Mutational analysis of an antibody Fv designed against a CoA-binding domain

The target is a CoA-binding domain-containing protein from the Terrabacteria group.

Target sequence: MVSRERLDEFIRAHRWAVVGASEDRSKFGNITYRELLSRGKEVYPVNPKAERVEGATCYPSLTALPQPVDRVLIVVPPKQGEAVVKEALEAGVDKVWFQPGAESDEALAYCEAHGMEAIAGHCILRTR

Starting heavy (HC) and light (LC) chains, each numbered sequentially: VH: QVQLQHSGGGLEQPGGSLRISCAASGFTSSNYPSSWVRQAPGKGLQWVSTILGSPSNTHYADSVRGRFTVSRDTSKNMVYLQMNSLRVEDTALYYCVKELGRRQFWGQGTLVTVSS VL: DIQMTQSPATLSVSPGETVTLSCRASQSVGSSVAWYRHKAGQAPMILVSGASSRASGAPARFSGSGYGTEFTLTITSLQSEDFAVYYCLQKYTWPRTFGQGTKVEVK

Predicted complex (target, then binder):
Amino acid sequence: MVSRERLDEFIRAHRWAVVGASEDRSKFGNITYRELLSRGKEVYPVNPKAERVEGATCYPSLTALPQPVDRVLIVVPPKQGEAVVKEALEAGVDKVWFQPGAESDEALAYCEAHGMEAIAGHCILRTR
Amino acid sequence: QVQLQHSGGGLEQPGGSLRISCAASGFTSSNYPSSWVRQAPGKGLQWVSTILGSPSNTHYADSVRGRFTVSRDTSKNMVYLQMNSLRVEDTALYYCVKELGRRQFWGQGTLVTVSS
Amino acid sequence: DIQMTQSPATLSVSPGETVTLSCRASQSVGSSVAWYRHKAGQAPMILVSGASSRASGAPARFSGSGYGTEFTLTITSLQSEDFAVYYCLQKYTWPRTFGQGTKVEVK
């Protein structure tokens, strides 16, 4: 069980990447991206299939980002989650947040084995 | 277990070039972020450069940008620092560092001396 | 570039004491600070990452805190191997920058 204090500390970070960001405003990859921006975060959208999200440059991978990010929000199907977590490590990020439904036992085990902090079971939209 | 082995240090003249290397063993992947950190005699630690998982994603301290190049050979599990246009102030013990989440692995360092 | 300023420069203490080391950033770095212990003749050892996350293998007596521009490392019940130089490092933006170090020495 992740404490409220732990969630608050995790969310306080300023620079984020959203993996699974989408141009489709009805999808959570777009909704969460816009929500983080509205909170004043510096946010990099990451999606190999998009060139732009909400007018910002969308990057093909975490390892292509021009600045370090402190947190990765994962908004992809579970089958992709372990690869995203590996890519986060390769980009030097060790703190990830799985949106509900993005996590898997494999991805969470990978985080544990590699000393990563992972938030799961919490929706960032409902956590200020 | 995980080991980082340095090679390539030594003595060079100002204006010269030198390549130092770091060989990793015991890793399951060679794409982890790798950094060079140096310590000049009597000084503190200075970050020098980092190469991320993407080989084109490289970064340098201001004092070495344009003179030093960090690179990787994934087939040999090697990280290199090519040091050109060496200066006396580049004299230091150079450490290679690999970052794996909350774990870091450090080599024991290789000494680079630049003097006329 | 972000400057990291450590204080005090030198701290003379006895074994078993609790000490707090300070690190100040010239601009906000969020929580993107790591702390290192560097004993003479050895490679540096990471103690804390992300301002407050104890690194794998770091002794439980080390704890970090801070956000923004002010950071601390606390060492409870100081041991003989803790007489060393301590560094903070910001990883918020490139280039990464170390503080100048705090030397902890035996009184």

All structures and binding outcomes described here are computed predictions, and none has been measured experimentally.

(1) The first variant combines HC p.Gly53Arg + LC p.Ser49Asn. In the starting design, the initial template, HC Gly53 forms a backbone-to-backbone hydrogen bond with target Glu90, while LC Ser49 has no stable contact. With these mutations, the modelled complex seems far more loosely bound. No reliable pose emerges. The close backbone approach may leave no room for arginine, although the two mutations are not tested separately.

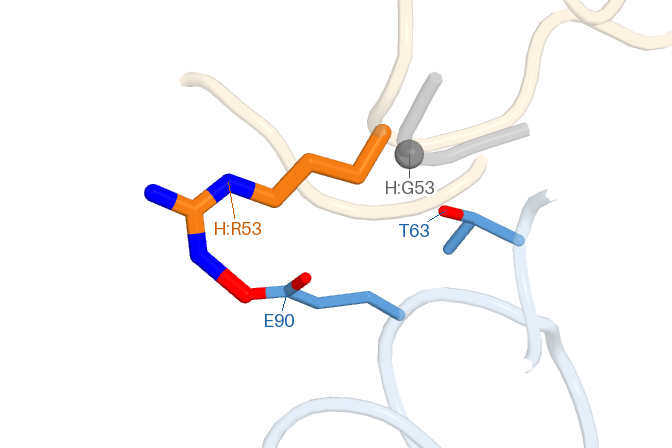
HC p.Gly53Arg beside target Thr63 and Glu90, with the old residue in gray, the new in orange and the target's residues in blue. Here and below, any dashes link polar atoms that lie close in one sampled model; only those that persist from model to model count as bonds in the text.

(2) In HC p.Asn31Arg + LC p.Tyr92Asn, the original asparagine rests against target Glu90, and the tyrosine lies against target Arg15, also bonding to it through its own backbone. The pair is predicted to strongly disfavor complex formation. HC Arg31 forms a salt bridge with Glu90, and HC Ser29 gains a hydrogen bond to the same residue. However, LC Asn92 keeps only the backbone bond, and LC Thr93 loses its bond to target Gln67. These mixed changes do not readily explain so large a decline.

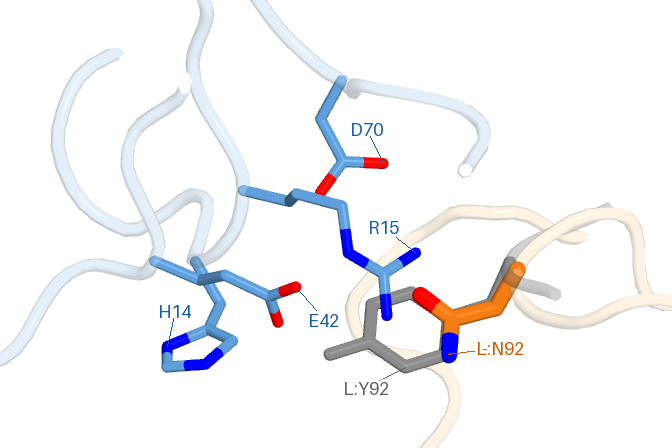
LC p.Tyr92Asn with target His14, Arg15, Glu42 and Asp70.

(3) LC p.Ser32Asp + LC p.Thr93Glu replaces residues that hydrogen-bond to target Asp70 and Gln67, respectively. Computed binding comes out much weaker than for the template. LC Glu93 gains a salt bridge with target Arg15, but LC Asp32 sits close to Asp70. Exchanging a hydrogen bond for repulsion between carboxylates plausibly outweighs the new ion pair.

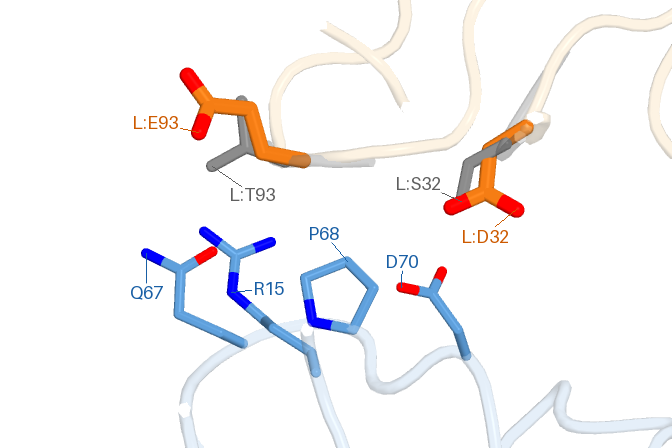
LC p.Ser32Asp + LC p.Thr93Glu with target Arg15, Gln67, Pro68 and Asp70.

(4) HC p.Pro33Phe + HC p.Arg102Lys alters a proline lying against target Glu90 and an arginine bonded to the backbone of target Gly115. The predicted outcome is a large loss of affinity. The variant cannot be placed with confidence. Phenylalanine may be too bulky, or lysine may fail to reproduce the hydrogen-bonding geometry of arginine.

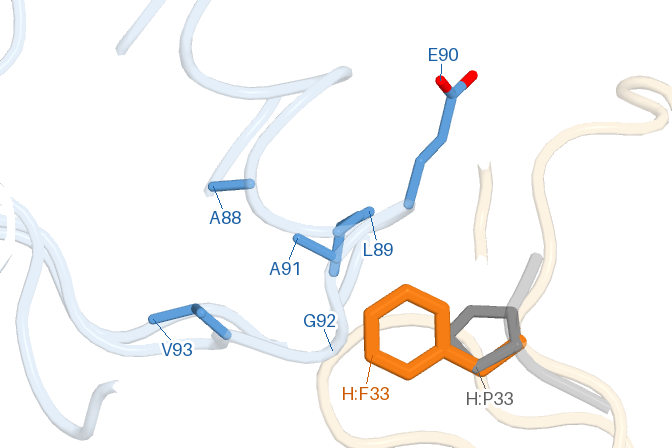
HC p.Pro33Phe overlaid on the template pose, with target Ala88 to Val93.

(5) The next variant is HC p.Ser29Asn + HC p.Ser54Asp + HC p.Leu100Glu + LC p.Tyr92Asn. Beforehand, HC Ser29 grazes target Glu90, HC Ser54 rests on target Thr63, HC Leu100 skims target Leu89 and His114, and LC Tyr92 engages target Arg15. In terms of predicted binding, the variant is improved, and it becomes the template.

HC Asn29 now hydrogen-bonds to Glu90, HC Asp54 stays against Thr63, and HC Glu100 both contacts and hydrogen-bonds to His114. LC Asn92 supplements its backbone bond to Arg15 with a side-chain bond. Elsewhere, HC Tyr32 bonds to His114 and HC Arg102 settles against target Asp94 and Glu117, while LC Thr93 loses its bond to target Gln67. Turning marginal contacts into polar pairings probably helps, but no single mutation can be credited. LC p.Tyr92Asn also appears in the unfavorable variant 2, so it does not ensure a gain.

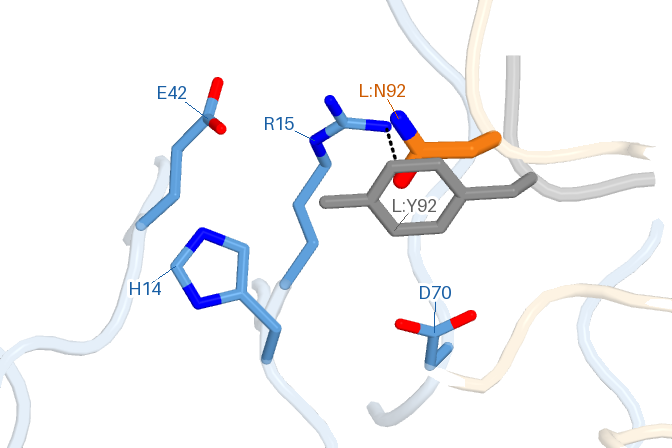
LC p.Tyr92Asn among target His14, Arg15, Glu42 and Asp70.

(6) HC p.Glu100Asp + LC p.Ser32Leu changes the hydrogen-bond partners of target His114 and Asp70, respectively. With this pair, the modelled complex seems much more loosely bound. No dependable pose is found. The shorter aspartate may fall short of His114, and leucine would offer Asp70 a hydrocarbon in place of a hydroxyl.

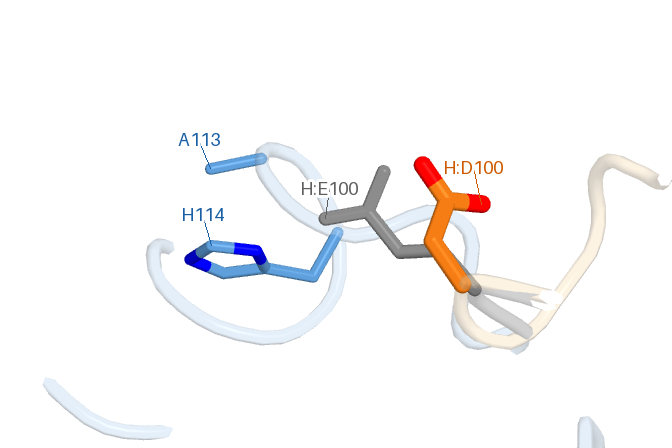
HC p.Glu100Asp overlaid on the template pose, with target Ala113 and His114.

(7) HC p.Gly101Asp + HC p.Arg103Ser lies within CDR-H3. The glycine lightly brushes target Leu89, Val93, Asp94, His114 and Gly115, while the arginine bonds to the backbone of target Ala113 and lies along His114 and Gly115. These mutations are expected to strongly disfavor complex formation. The new contacts are uncertain. Aspartate may crowd a confined site near the acidic Asp94, and serine probably lacks the reach of arginine.

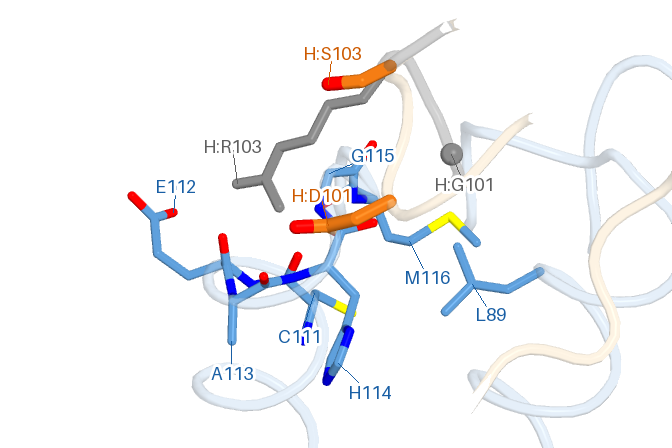
HC p.Gly101Asp + HC p.Arg103Ser overlaid on the template pose, with target Leu89 and Cys111 to Met116.

(8) HC p.Gly101Asp + HC p.Arg102Tyr replaces the same glycine together with the arginine that contacts target Asp94 and Glu117 and bonds to the backbone of target Gly115. Predicted binding comes out far weaker than for the template. Again there is no trustworthy pose. The shared aspartate is a reasonable suspect, but removing a positive charge from between acidic residues could also be costly.

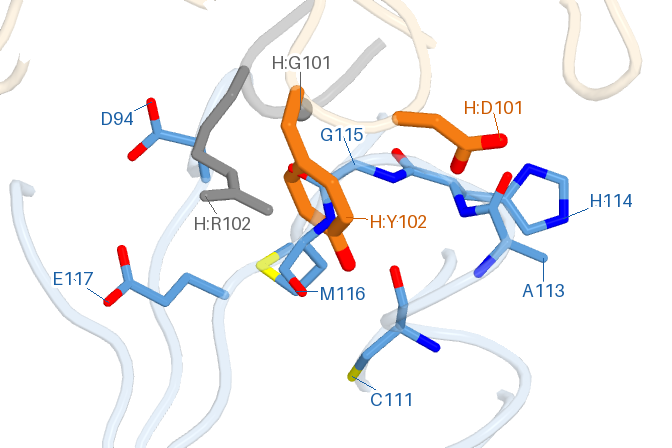
HC p.Gly101Asp + HC p.Arg102Tyr overlaid on the template pose, with target Asp94, His114, Gly115 and Glu117.

(9) HC p.Asn29Lys + HC p.Glu100Gln exchanges residues hydrogen-bonded to target Glu90 and His114, respectively. The predicted outcome is a loss of affinity. HC Lys29 finds no lasting contact, despite a charge complementary to Glu90. HC Gln100 still touches His114, but neither it nor HC Tyr32 bonds to the histidine. This suggests that well-placed hydrogen bonds matter more here than proximity alone.

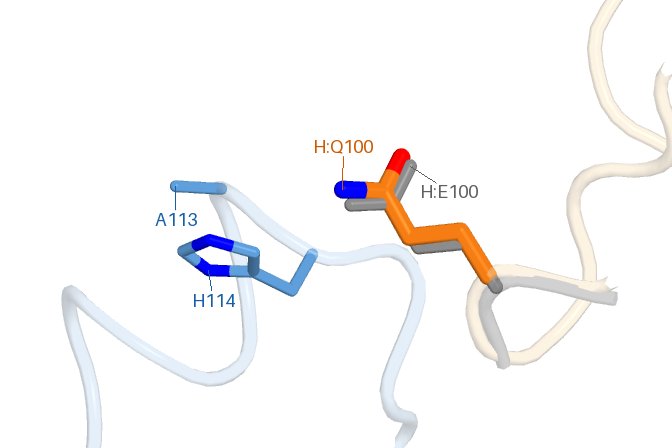
HC p.Glu100Gln with target Ala113 and His114.

(10) The next variant carries HC p.Asn29His + HC p.His59Tyr + LC p.Ser32Phe + LC p.Lys91Val. In the template, HC Asn29 and LC Ser32 bond to target Glu90 and Asp70, while HC His59 and LC Lys91 only graze target Pro66 and Pro68. As to predicted binding, the variant is severely impaired. Without a reliable pose the cause remains open, although the hydroxyl facing Asp70 is removed, as in variants 3 and 6.

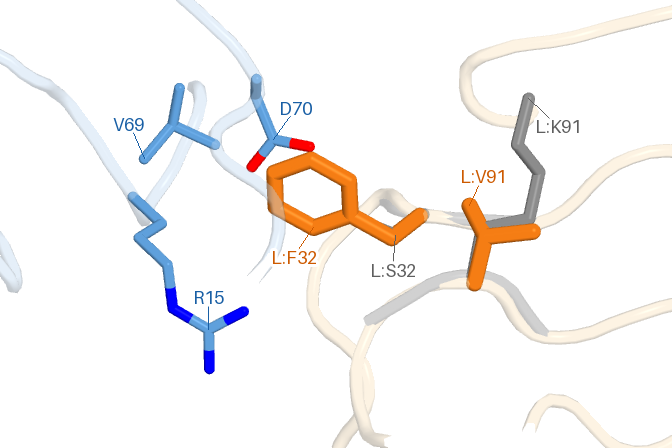
LC p.Ser32Phe + LC p.Lys91Val overlaid on the template pose, with target Arg15, Val69 and Asp70.

(11) HC p.Gly53His + HC p.Asp54Thr alters CDR-H2, where the glycine bonds to the backbone of target Glu90 and the aspartate rests on target Thr63. Introduced into the template, the pair greatly impairs computed binding. No clear binding mode results. Together with variant 1, this suggests that HC position 53 tolerates bulk poorly, though neither variant isolates the effect.

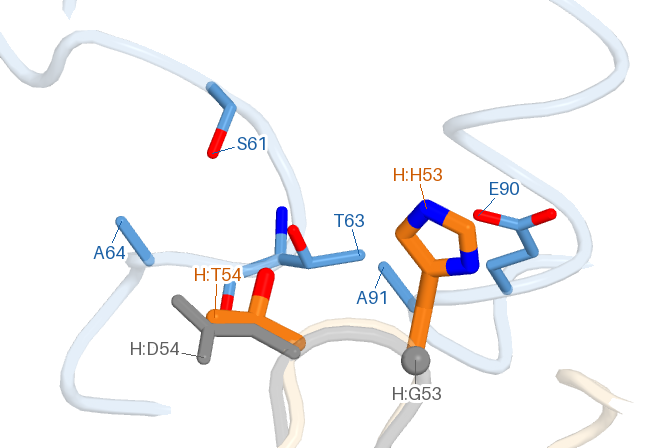
HC p.Gly53His + HC p.Asp54Thr overlaid on the template pose, with target Thr63, Ala64, Glu90 and Ala91.

(12) In HC p.Thr28Arg + HC p.Tyr32Ser + LC p.Ser49Tyr + LC p.Thr93Gln, the original HC Tyr32 lies against target Leu89 and bonds to target His114. The other contacts are marginal: HC Thr28 with His114, LC Ser49 with target Asp94, and LC Thr93 with target Arg15 and Gln67. With these mutations, the predicted complex seems far more loosely bound. Its geometry is unresolved. Serine may leave Leu89 uncovered, or the larger residues elsewhere may clash.

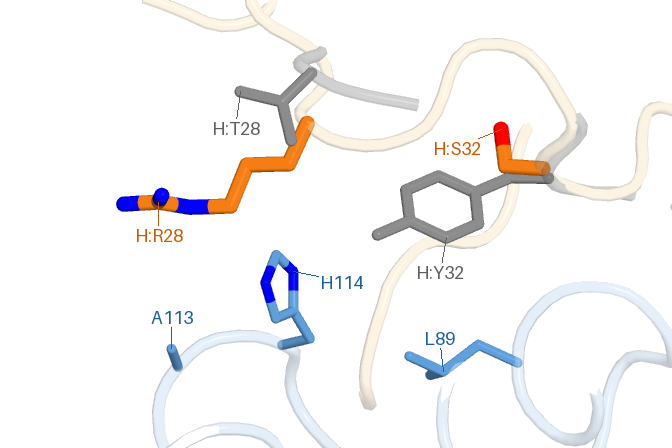
HC p.Thr28Arg + HC p.Tyr32Ser overlaid on the template pose, with target Leu89, Ala113 and His114.

(13) HC p.Asn31Arg + LC p.Thr93Ile replaces the asparagine resting on target Glu90 and the threonine that skims target Arg15 and Gln67. The pair is predicted to favor complex formation, and both mutations enter the template. HC Arg31 keeps the Glu90 contact, LC Ile93 fits against Gln67, and the LC Trp94 backbone gains a hydrogen bond to Gln67. Isoleucine may seat CDR-L3 more snugly. Arginine complements the acidic Glu90, but its presence in variant 2 suggests that any benefit depends on the accompanying residues.

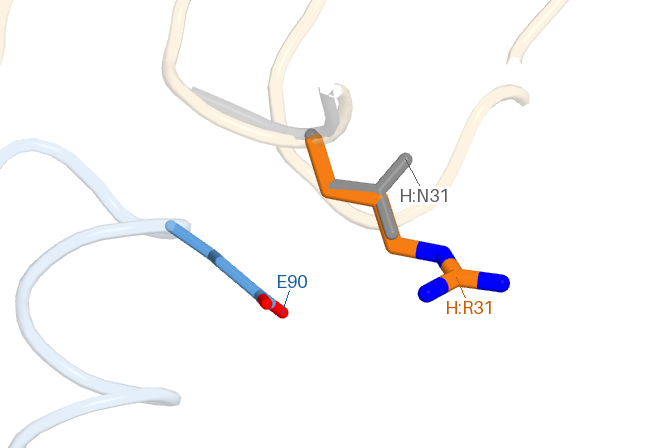
HC p.Asn31Arg with target Glu90.

(14) HC p.Tyr32Leu + LC p.Lys91Arg changes the tyrosine that contacts target Leu89 and bonds to target His114, and the lysine that grazes target Pro68. The pair is expected to favor complex formation and is retained. HC Leu32 preserves the Leu89 contact without the His114 bond, and LC Arg91 remains marginal. HC Arg102 gains a salt bridge with target Glu117, while HC Arg103 loses a bond to the backbone of target Glu112. Hydrophobic contact thus appears sufficient at HC position 32, and the gain may arise indirectly through CDR-H3.

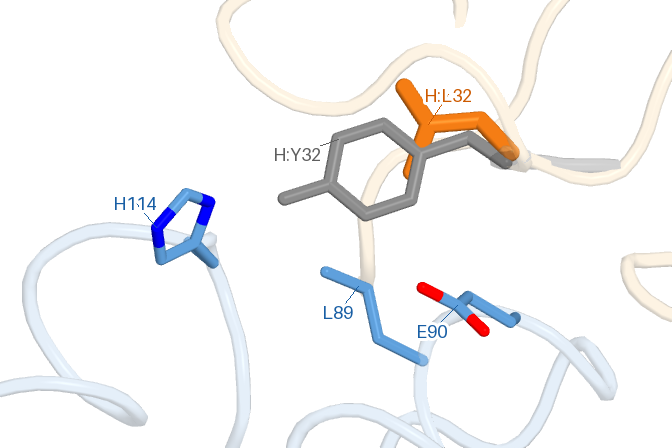
HC p.Tyr32Leu with target Leu89, Glu90 and His114.

The best design is variant 14, which accumulates the mutations of variants 5, 13 and 14. Its interface is modelled with confidence, and its predicted binding is far better than that of the starting design.

Final sequences: VH: QVQLQHSGGGLEQPGGSLRISCAASGFTNSRLPSSWVRQAPGKGLQWVSTILGDPSNTHYADSVRGRFTVSRDTSKNMVYLQMNSLRVEDTALYYCVKEEGRRQFWGQGTLVTVSS VL: DIQMTQSPATLSVSPGETVTLSCRASQSVGSSVAWYRHKAGQAPMILVSGASSRASGAPARFSGSGYGTEFTLTITSLQSEDFAVYYCLQRNIWPRTFGQGTKVEVK

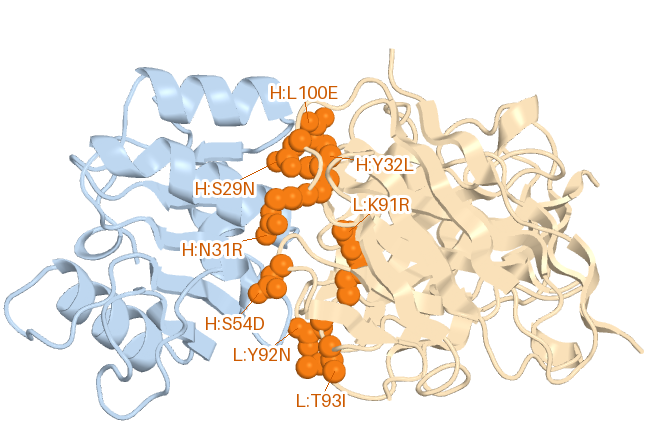
The whole final complex, with the target in pale blue, the binder in pale orange and side chains that differ from the start as orange spheres.

The predictions favor a heavy chain that surrounds the helical target residues Leu89 and Glu90. It does so with hydrogen-bonding HC Asn29, hydrophobic HC Leu32, compact HC Pro33 and Gly53, and HC Arg31, which forms a salt bridge with Glu90 in the final model. HC Asp54 rests on target Thr63, and HC Asn57 bonds to the target backbone at Thr63 and Leu65. In CDR-H3, the favored arrangement is a glutamate at HC position 100 reaching target His114, a glycine at 101, and arginines at 102 and 103 that engage the target backbone, the former also pairing with target Glu117.

On the light chain, the predictions favor a small hydrogen-bond donor, LC Ser32, opposite target Asp70, polar LC Asn92 at target Arg15, and hydrophobic LC Ile93 and Trp94 over target Gln67 and Pro68. They disfavor bulk at HC positions 33 and 53, aspartate at HC position 101, shortening or neutralizing HC Glu100, and replacing HC Asn29, LC Ser32 or either CDR-H3 arginine. Because every variant carries several mutations, each of these positional preferences remains an inference.